# Nanobody mutations against an SMI1/KNR4 family protein

The target is an SMI1/KNR4 family protein from Eubacteriales, possibly a single domain of it: MKLILRLLSIDKIEDFEKIYRMVLPEKYKLFIIEFGGGYFGYANIYSLDNSSNYFIMKHKSFVPNVYLPIADNGCGDFYVLKCNGEYCSDKIYYYTHDSQEITETAYHDILEYLLDVGLKAL

The starting nanobody, numbered sequentially along its chain, is: QVQLQESGGGLVQAGGSLRLSCAASGSISNLLAVDWDRQAPGKQRELVATILGLLLTAYADSVKGRFTISRDNAKNTVYLQMNSLKPEDTAVYYCNALERLSDDDPVRYWGQGTQVTVSS

Modelled complex:
Amino acid sequence: MKLILRLLSIDKIEDFEKIYRMVLPEKYKLFIIEFGGGYFGYANIYSLDNSSNYFIMKHKSFVPNVYLPIADNGCGDFYVLKCNGEYCSDKIYYYTHDSQEITETAYHDILEYLLDVGLKAL
Amino acid sequence: QVQLQESGGGLVQAGGSLRLSCAASGSISNLLAVDWDRQAPGKQRELVATILGLLLTAYADSVKGRFTISRDNAKNTVYLQMNSLKPEDTAVYYCNALERLSDDDPVRYWGQGTQVTVSS
């Protein structure tokens, strides 16, 4: 398990939300504050740091516009949030690149995803 | 090797409060995730609360708004503040923690439990 932590201040998270006109889930923002983006166990969580190779907006074009990719499986598939206007939901969806389909996951928020996929705790 | 010790259980009247503690010992540098589970007589063990790091928390629907999990890294101790207690909260409460000891899969450790009894 690898932990790559790139901490980001609250101010920079707020700037991101203003620049990109998004309201991100609270638990995702709390994760970024404490752990940063990058590898978290077996998960690769995208960062809000625009200098990062894992900057979340670098991956936006790989999925339909109403979705925001927040993680990947390392093989071309994405874990995504569904956004209604500015507001991105807590629920985690899965984008399969082979079939270009979005399916619902069992994860009601990023914490469940982090515990199951990242830490293999569930 | 991490060892977990619960404390703070006991007998309390409905509407009262208790604070459970889960102290970790041994050679740990990080408790990545800590859960409180409970098991009432004749029932399955159920997850009550989870904390990942210091800030990311989740609760069972049955305890939301009444219970608060928190963590003191300096003491390697996790707390469960239980307010507005009800007779249905009566159970043995277990803490369990996830620690990474090496590049192997994460290892989960369990405490021995502490009894909470809520009388009407």

All structures and binding outcomes here come from computation, not measurement.

## The CDRs and the target's helices

The binder's Leu98, in CDR3, rests against target Leu119. What does L98F do?

The mutant is a better predicted binder and becomes the parent. Phe98 still meets Leu119, and its ring probably covers that hydrophobic side chain more fully. Binder Leu32 trades target Leu3 for Phe40, and binder Pro106 reaches target Tyr42.

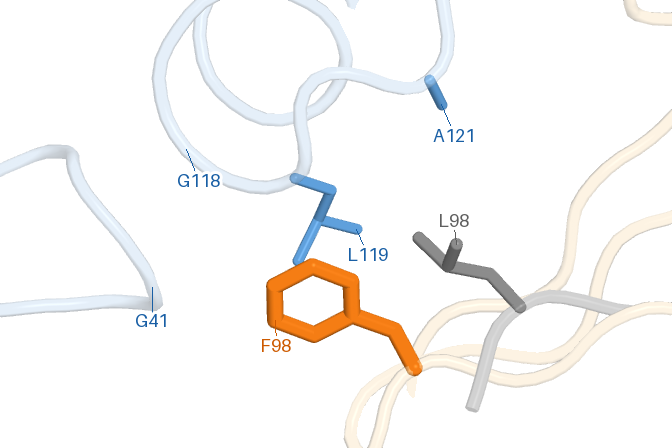
L98F near target Leu119 and Ala121, with the old side chain gray, the new one orange and target residues blue. These views use one predicted model apiece and draw its polar contacts as dashes; the discussion ignores those that don't recur across predictions.

In CDR1, Leu32 touches target Phe40 and Leu119, while CDR2's Leu56 sits among target Lys27, Leu30, Phe31 and Leu111. How does L32T+L56K fare?

It is a far poorer predicted binder, and the parent stays. No reliable complex emerges. Both mutations bring polar groups to largely hydrophobic sites, so either could be responsible.

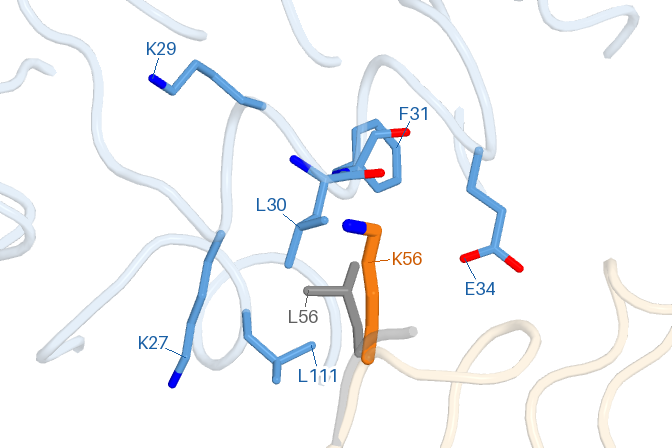
L56K laid onto the parent's pose, near target Lys27, Leu30, Phe31 and Leu111.

Ala58, in CDR2, only grazes target Leu111 and Leu115. What follows from A58Y?

A better predicted binder results, and the mutation is kept. Tyr58 lies against target Leu111, Glu112, Leu115 and Leu122, and framework Leu47 gains target Ala121. The ring appears to cover surface that alanine is too short to reach.

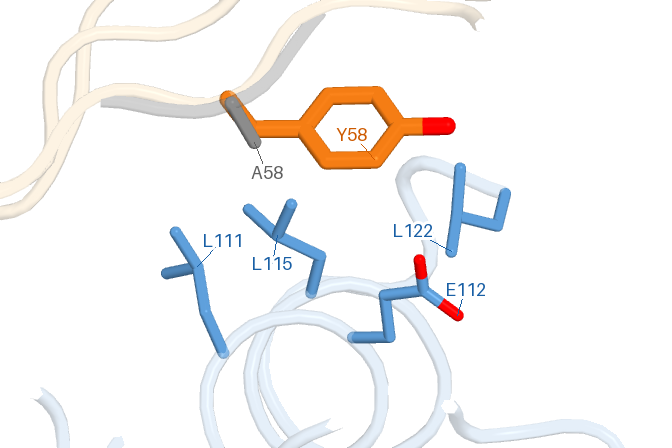
A58Y with target Leu111, Glu112, Leu115 and Leu122.

Also in CDR2, Thr50 contacts target Leu115, and Gly53 lies just within reach of target Glu34 and Phe35. What happens with T50Y+G53W?

This mutant is a much poorer predicted binder and is discarded. Its placement on the target is uncertain. Crowding by one or both large rings is a plausible cause.

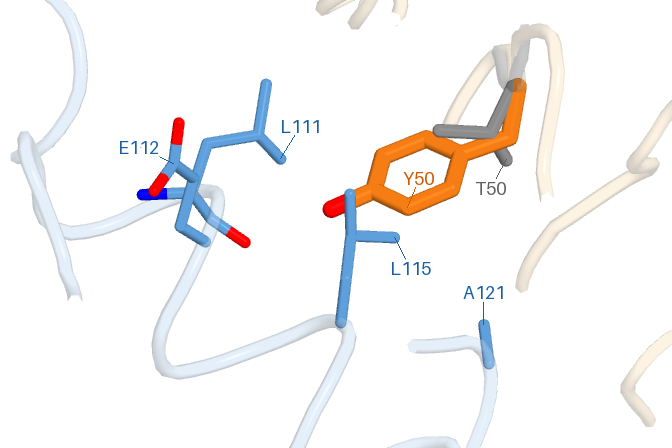
T50Y laid onto the parent's pose, near target Leu111, Glu112 and Leu115.

The parent's Leu56 nestles against target Lys27, Leu30 and Phe31. What is the effect of L56Q alone?

The result is a far poorer predicted binder, so leucine stays. No dependable binding arrangement is found. Glutamine is close to leucine in size, which suggests that its polar amide is ill suited to this hydrophobic patch.

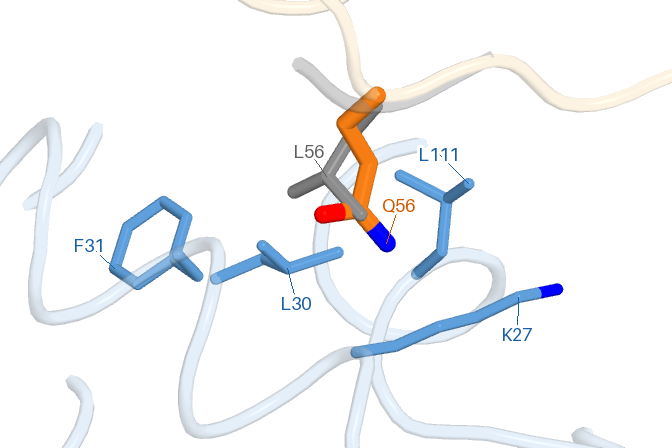
L56Q laid onto the parent's pose, with target Lys27, Leu30, Phe31 and Leu111.

## CDR3 and the target's loops

Arg100, in CDR3, has no lasting contact with the target. How does R100K compare?

Predicted binding is about the same, and the parent is retained. Lys100 also stays clear of the target, so exchanging one positive side chain for another probably alters little.

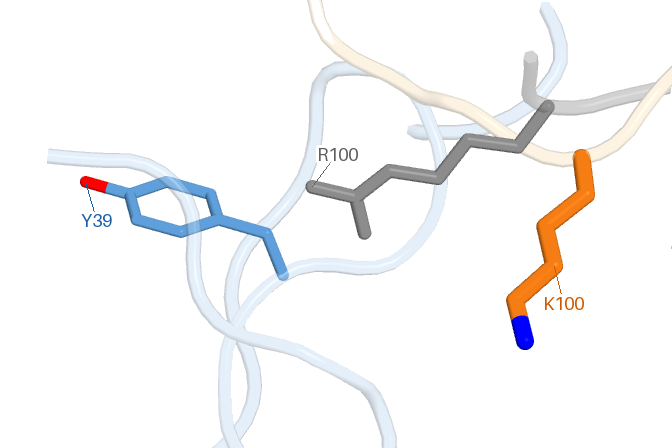
R100K with target Tyr39.

What about R100W, which puts an aromatic ring in place of that same unengaged arginine?

The mutant is neither a better nor a poorer predicted binder to any clear degree, and it is not kept. Trp100 does reach target Gly41, but a glycine offers little surface to bury, which may be why the contact adds nothing evident.

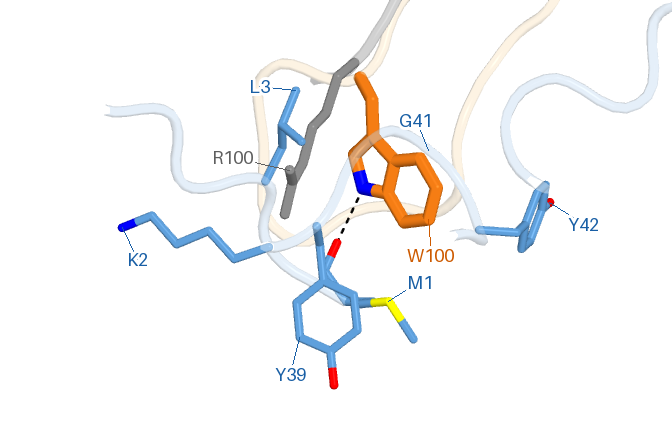
R100W near target Tyr39, Gly41 and Tyr42.

Further along CDR3, Pro106 touches target Gly41 and Tyr42, while Val107 has no consistent partner. What does P106V+V107P do?

It gives a better predicted binder, which becomes the parent. Val106 meets target Met1 and Leu3, and Pro107 remains out of contact. Binder Arg100 now hydrogen-bonds to the backbone of target Leu3, binder Leu32 regains Leu3, and binder Phe98 adds target Ala121. Binder Leu47 loses Ala121, and binder Arg108 loses a hydrogen bond to the backbone of target Leu119. Moving the proline may reshape the loop to suit the target's N-terminus, though neither mutation can be credited alone.

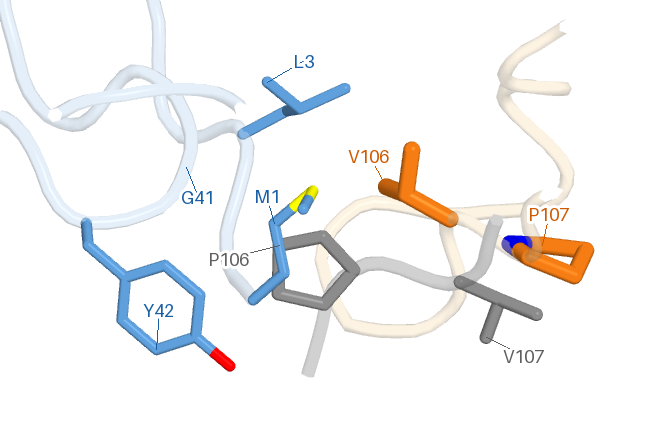
P106V+V107P with target Met1, Leu3, Gly41 and Tyr42.

## The helical patch and the target's N-terminus

Binder Leu56 contacts target Lys27, Leu30, Phe31 and Leu111, and its neighbor Thr57 brushes Lys27 and Leu111. How does L56F+T57A fare?

A far poorer predicted binder comes out, and both mutations are dropped. The complex cannot be modelled with confidence. Phenylalanine is hydrophobic but may be too bulky for the site, although the loss of threonine could also matter.

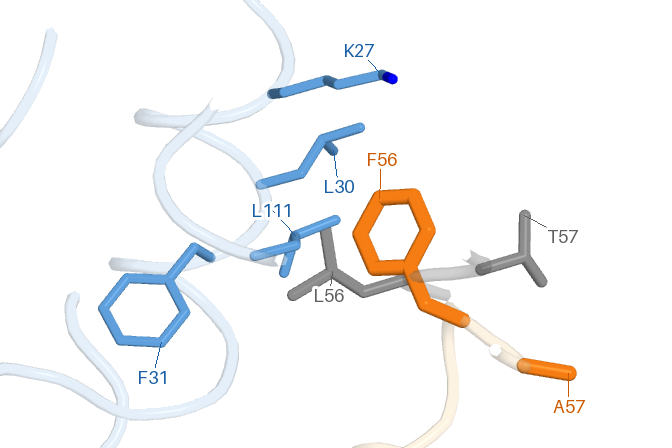
L56F+T57A laid onto the parent's pose, with target Lys27, Leu30, Phe31 and Leu111.

Binder Leu32 now touches target Leu3, Phe35 and Phe40, and binder Arg100 lies against Leu3 and hydrogen-bonds to its backbone. What follows from L32I+R100K?

This is a better predicted binder, and both mutations carry forward. Ile32 and Lys100 keep their predecessors' partners, while binder Val106 loses target Leu3, so the contacts do not explain the gain. R100K was neutral earlier, but position 100 was then away from the target, so the credit cannot simply go to L32I.

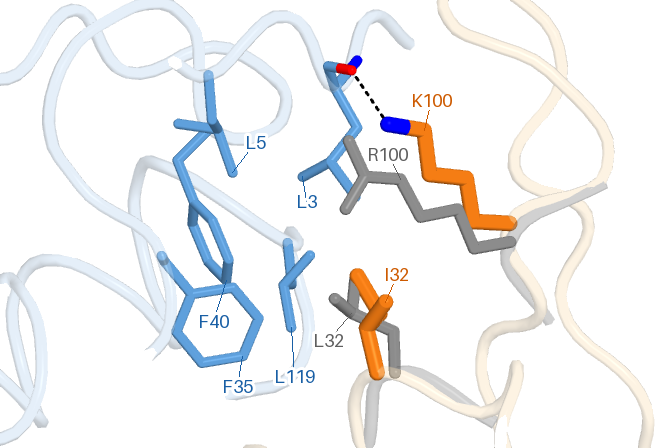
L32I+R100K with target Leu3, Phe35 and Phe40.

Binder Gly53 skims target Glu34 and Phe35. In CDR3, Asp103 forms a backbone-to-backbone hydrogen bond with target Leu3 and touches Ile4. What happens with G53T+D103S?

The mutant is a much poorer predicted binder and is set aside. The nanobody shifts, with Thr53 against target Glu34 and Phe35, Ser103 at target Tyr39 and binder Arg71 at target Met1. Binder Leu54 and Leu55 lose their backbone hydrogen bonds to Glu34, and binder Leu52 loses target Phe40. A side chain at 53 may push CDR2 out of place, but D103S could contribute too.

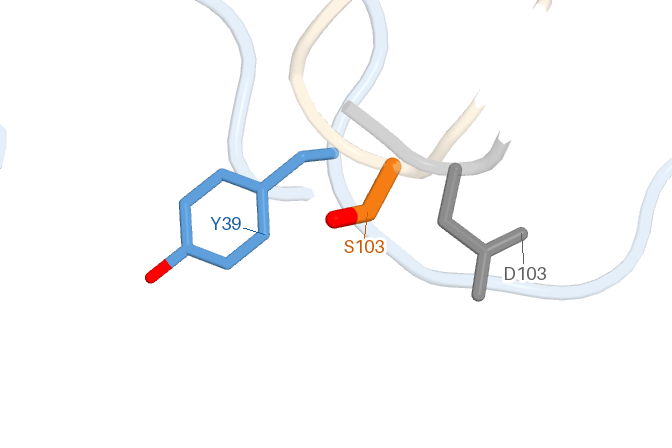
D103S near target Tyr39, with the parent laid onto the mutant's pose.

CDR2's Leu55 touches target Leu30 and Glu34, with a backbone hydrogen bond to the latter, while binder Asp103 holds target Leu3 and Ile4. What does L55G+D103F do?

It makes a far poorer predicted binder, leaving the parent in place. The pose moves, Gly55 disengages and Phe103 goes to target Tyr39. Binder Gly53 now hydrogen-bonds to Glu34 and binder Leu54 meets target Ile33 and Glu34, but binder Ile32, Leu52 and Leu56 lose target Leu3, Phe40 and Leu30, respectively. Glycine removes a hydrophobic side chain and may loosen CDR2, though its effect is not isolated.

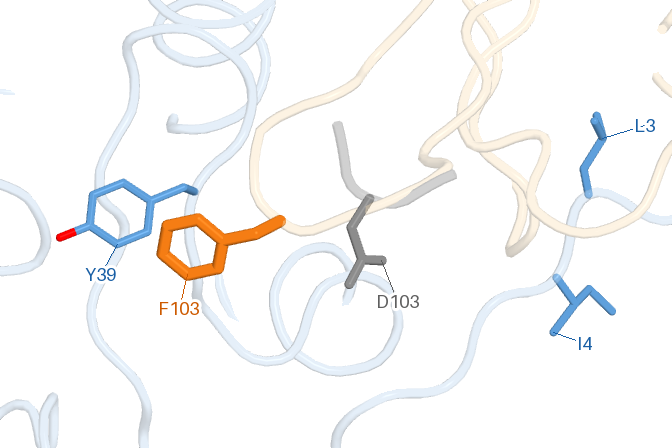
D103F with target Leu3, Ile4 and Tyr39.

Binder Leu54 hydrogen-bonds through its backbone to target Glu34, and binder Leu56 occupies the patch of target Lys27, Leu30, Phe31 and Leu111. How does L54F+L56V compare?

Compared with the parent, it is a far poorer predicted binder and is not kept. Phe54 preserves the hydrogen bond, but Val56 reaches only Leu30 and Leu111. Binder Ile32, Leu55 and Phe98 lose target Leu3, Leu30 and Met1, respectively, while CDR3 picks up target Tyr39 and Gly41. Valine seems too short for the patch, although L54F may share the blame.

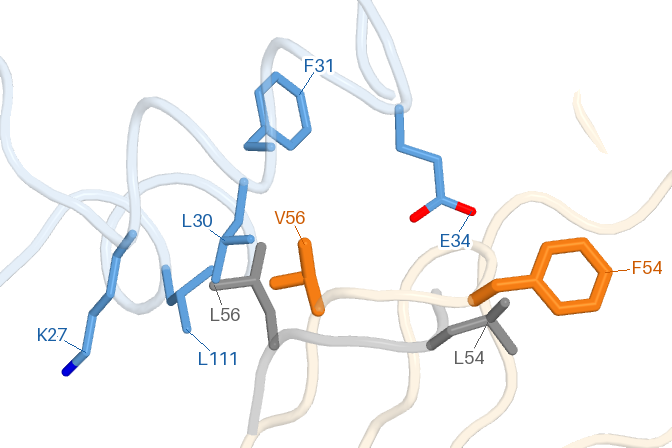
L54F+L56V with target Lys27, Leu30, Phe31, Glu34 and Leu111.

With binder Leu56 in that same patch and binder Asp103 at target Leu3 and Ile4, what is the effect of L56M+D103F?

The mutant is a poorer predicted binder, so the parent stands. Met56 keeps leucine's partners, and Phe103 keeps both Ile4 and the hydrogen bond to Leu3, showing that D103F need not dislodge CDR3. However, binder Leu55 loses target Leu30 and Glu34, hydrogen bond included. Methionine may fit the patch while disturbing its neighbor, but the two mutations cannot be separated.

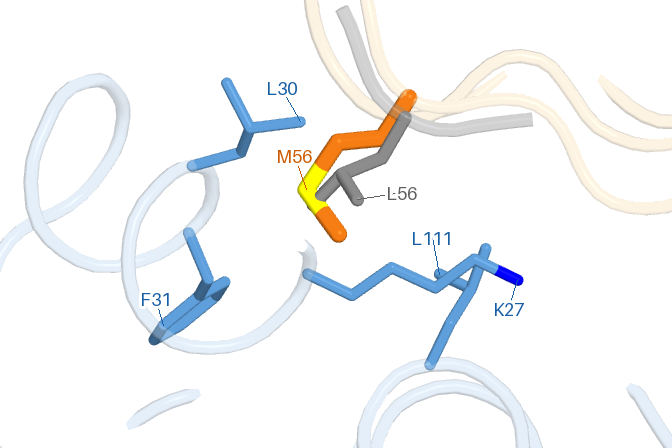
L56M with target Lys27, Leu30, Phe31 and Leu111.

## Around target Leu115, Met1 and Phe40

Binder Thr50 rests against target Leu115. What does T50W do by itself?

It yields a much poorer predicted binder and is dropped. Trp50 touches target Phe40, Leu115 and Leu119, but the nanobody sits in a different pose. The original arrangement probably has no room for a large ring here, which also fits the earlier mutant containing T50Y.

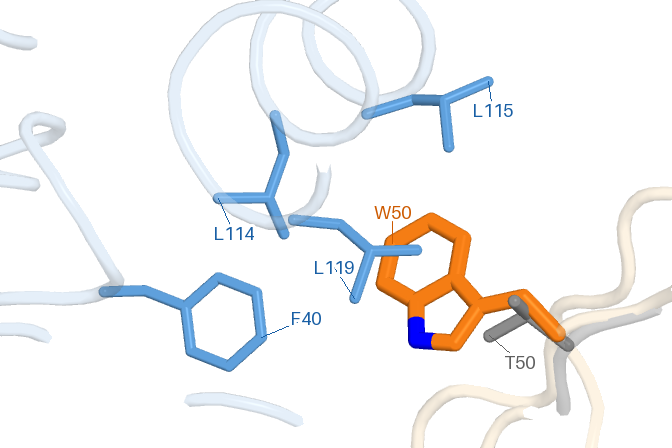
T50W with target Phe40, Leu114, Leu115 and Leu119, the parent laid onto the mutant's pose.

Asp105, in CDR3, makes only glancing contact with target Met1. How does D105Y fare?

Predicted binding is essentially unchanged, and the parent remains. Tyr105 is just as loosely placed against Met1, and binder Leu55 loses target Leu30. This position probably lies too near the edge of the interface for its side chain to matter much.

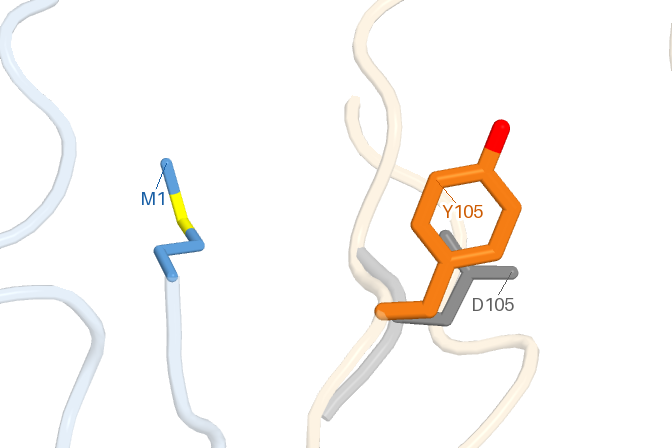
D105Y with target Met1.

CDR2's Leu52 lies against target Phe35, Phe40 and Leu111. What follows from L52K?

The mutant is a far poorer predicted binder and is discarded. No trustworthy complex is obtained. Lysine would place a charge among aromatic and aliphatic side chains, where the cost of shedding water is unlikely to be repaid.

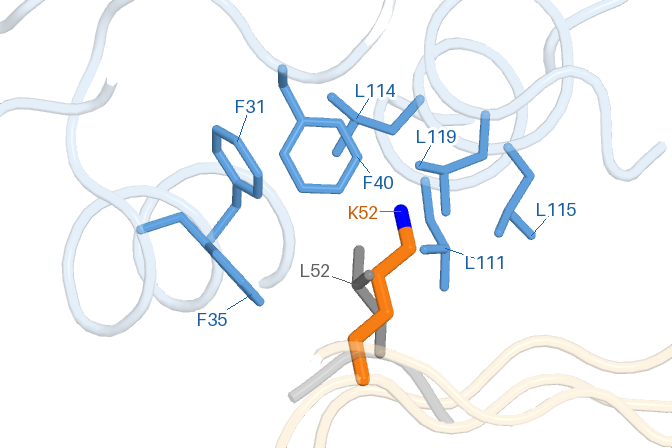
L52K laid onto the parent's pose, near target Phe35, Phe40 and Leu111.

## What the target wants

The best design carries L32I+A58Y+L98F+R100K+P106V+V107P. It is a far better predicted binder than the start, with a confidently modelled interface.

Its sequence is: QVQLQESGGGLVQAGGSLRLSCAASGSISNLIAVDWDRQAPGKQRELVATILGLLLTYYADSVKGRFTISRDNAKNTVYLQMNSLKPEDTAVYYCNAFEKLSDDDVPRYWGQGTQVTVSS

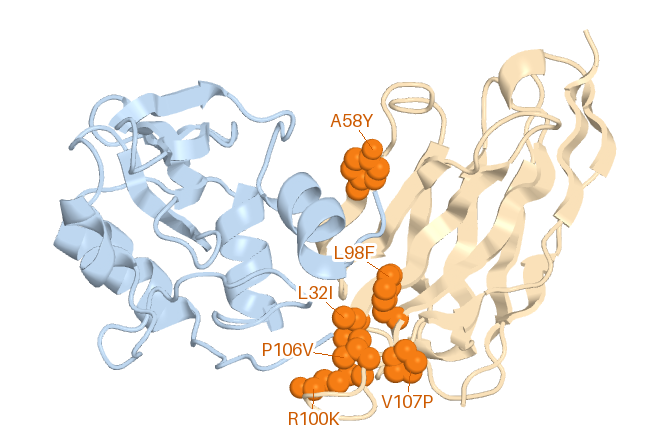
The final complex, with the target pale blue, the binder pale orange and side chains that differ from the start as orange spheres.

The predictions favor a hydrophobic, closely fitted CDR2. Leucine suits binder position 52, against target Phe35, Phe40 and Leu111, and position 56, against target Lys27, Leu30, Phe31 and Leu111. Binder residues 54 and 55 offer backbone hydrogen bonds to target Glu34, with Leu55 also covering Leu30. Aromatic rings are favored at binder position 58, over target Leu111, Glu112, Leu115 and Leu122, and at 98, beside target Leu119.

Toward the target's N-terminus, the favored design has Ile32 against target Leu3, Phe35 and Phe40, and Val106 with Pro107 in CDR3. Its Lys100 and Asp103 hydrogen-bond to the backbone of target Leu3. The side chain at binder position 105 seems to matter little.

The predictions argue against charge at binder position 52, polar side chains at 56 and large rings at 50. Less certainly, since these mutations came in pairs, they also favor keeping glycine at 53 and leucine at 55, and avoiding even hydrophobic substitutes for Leu56.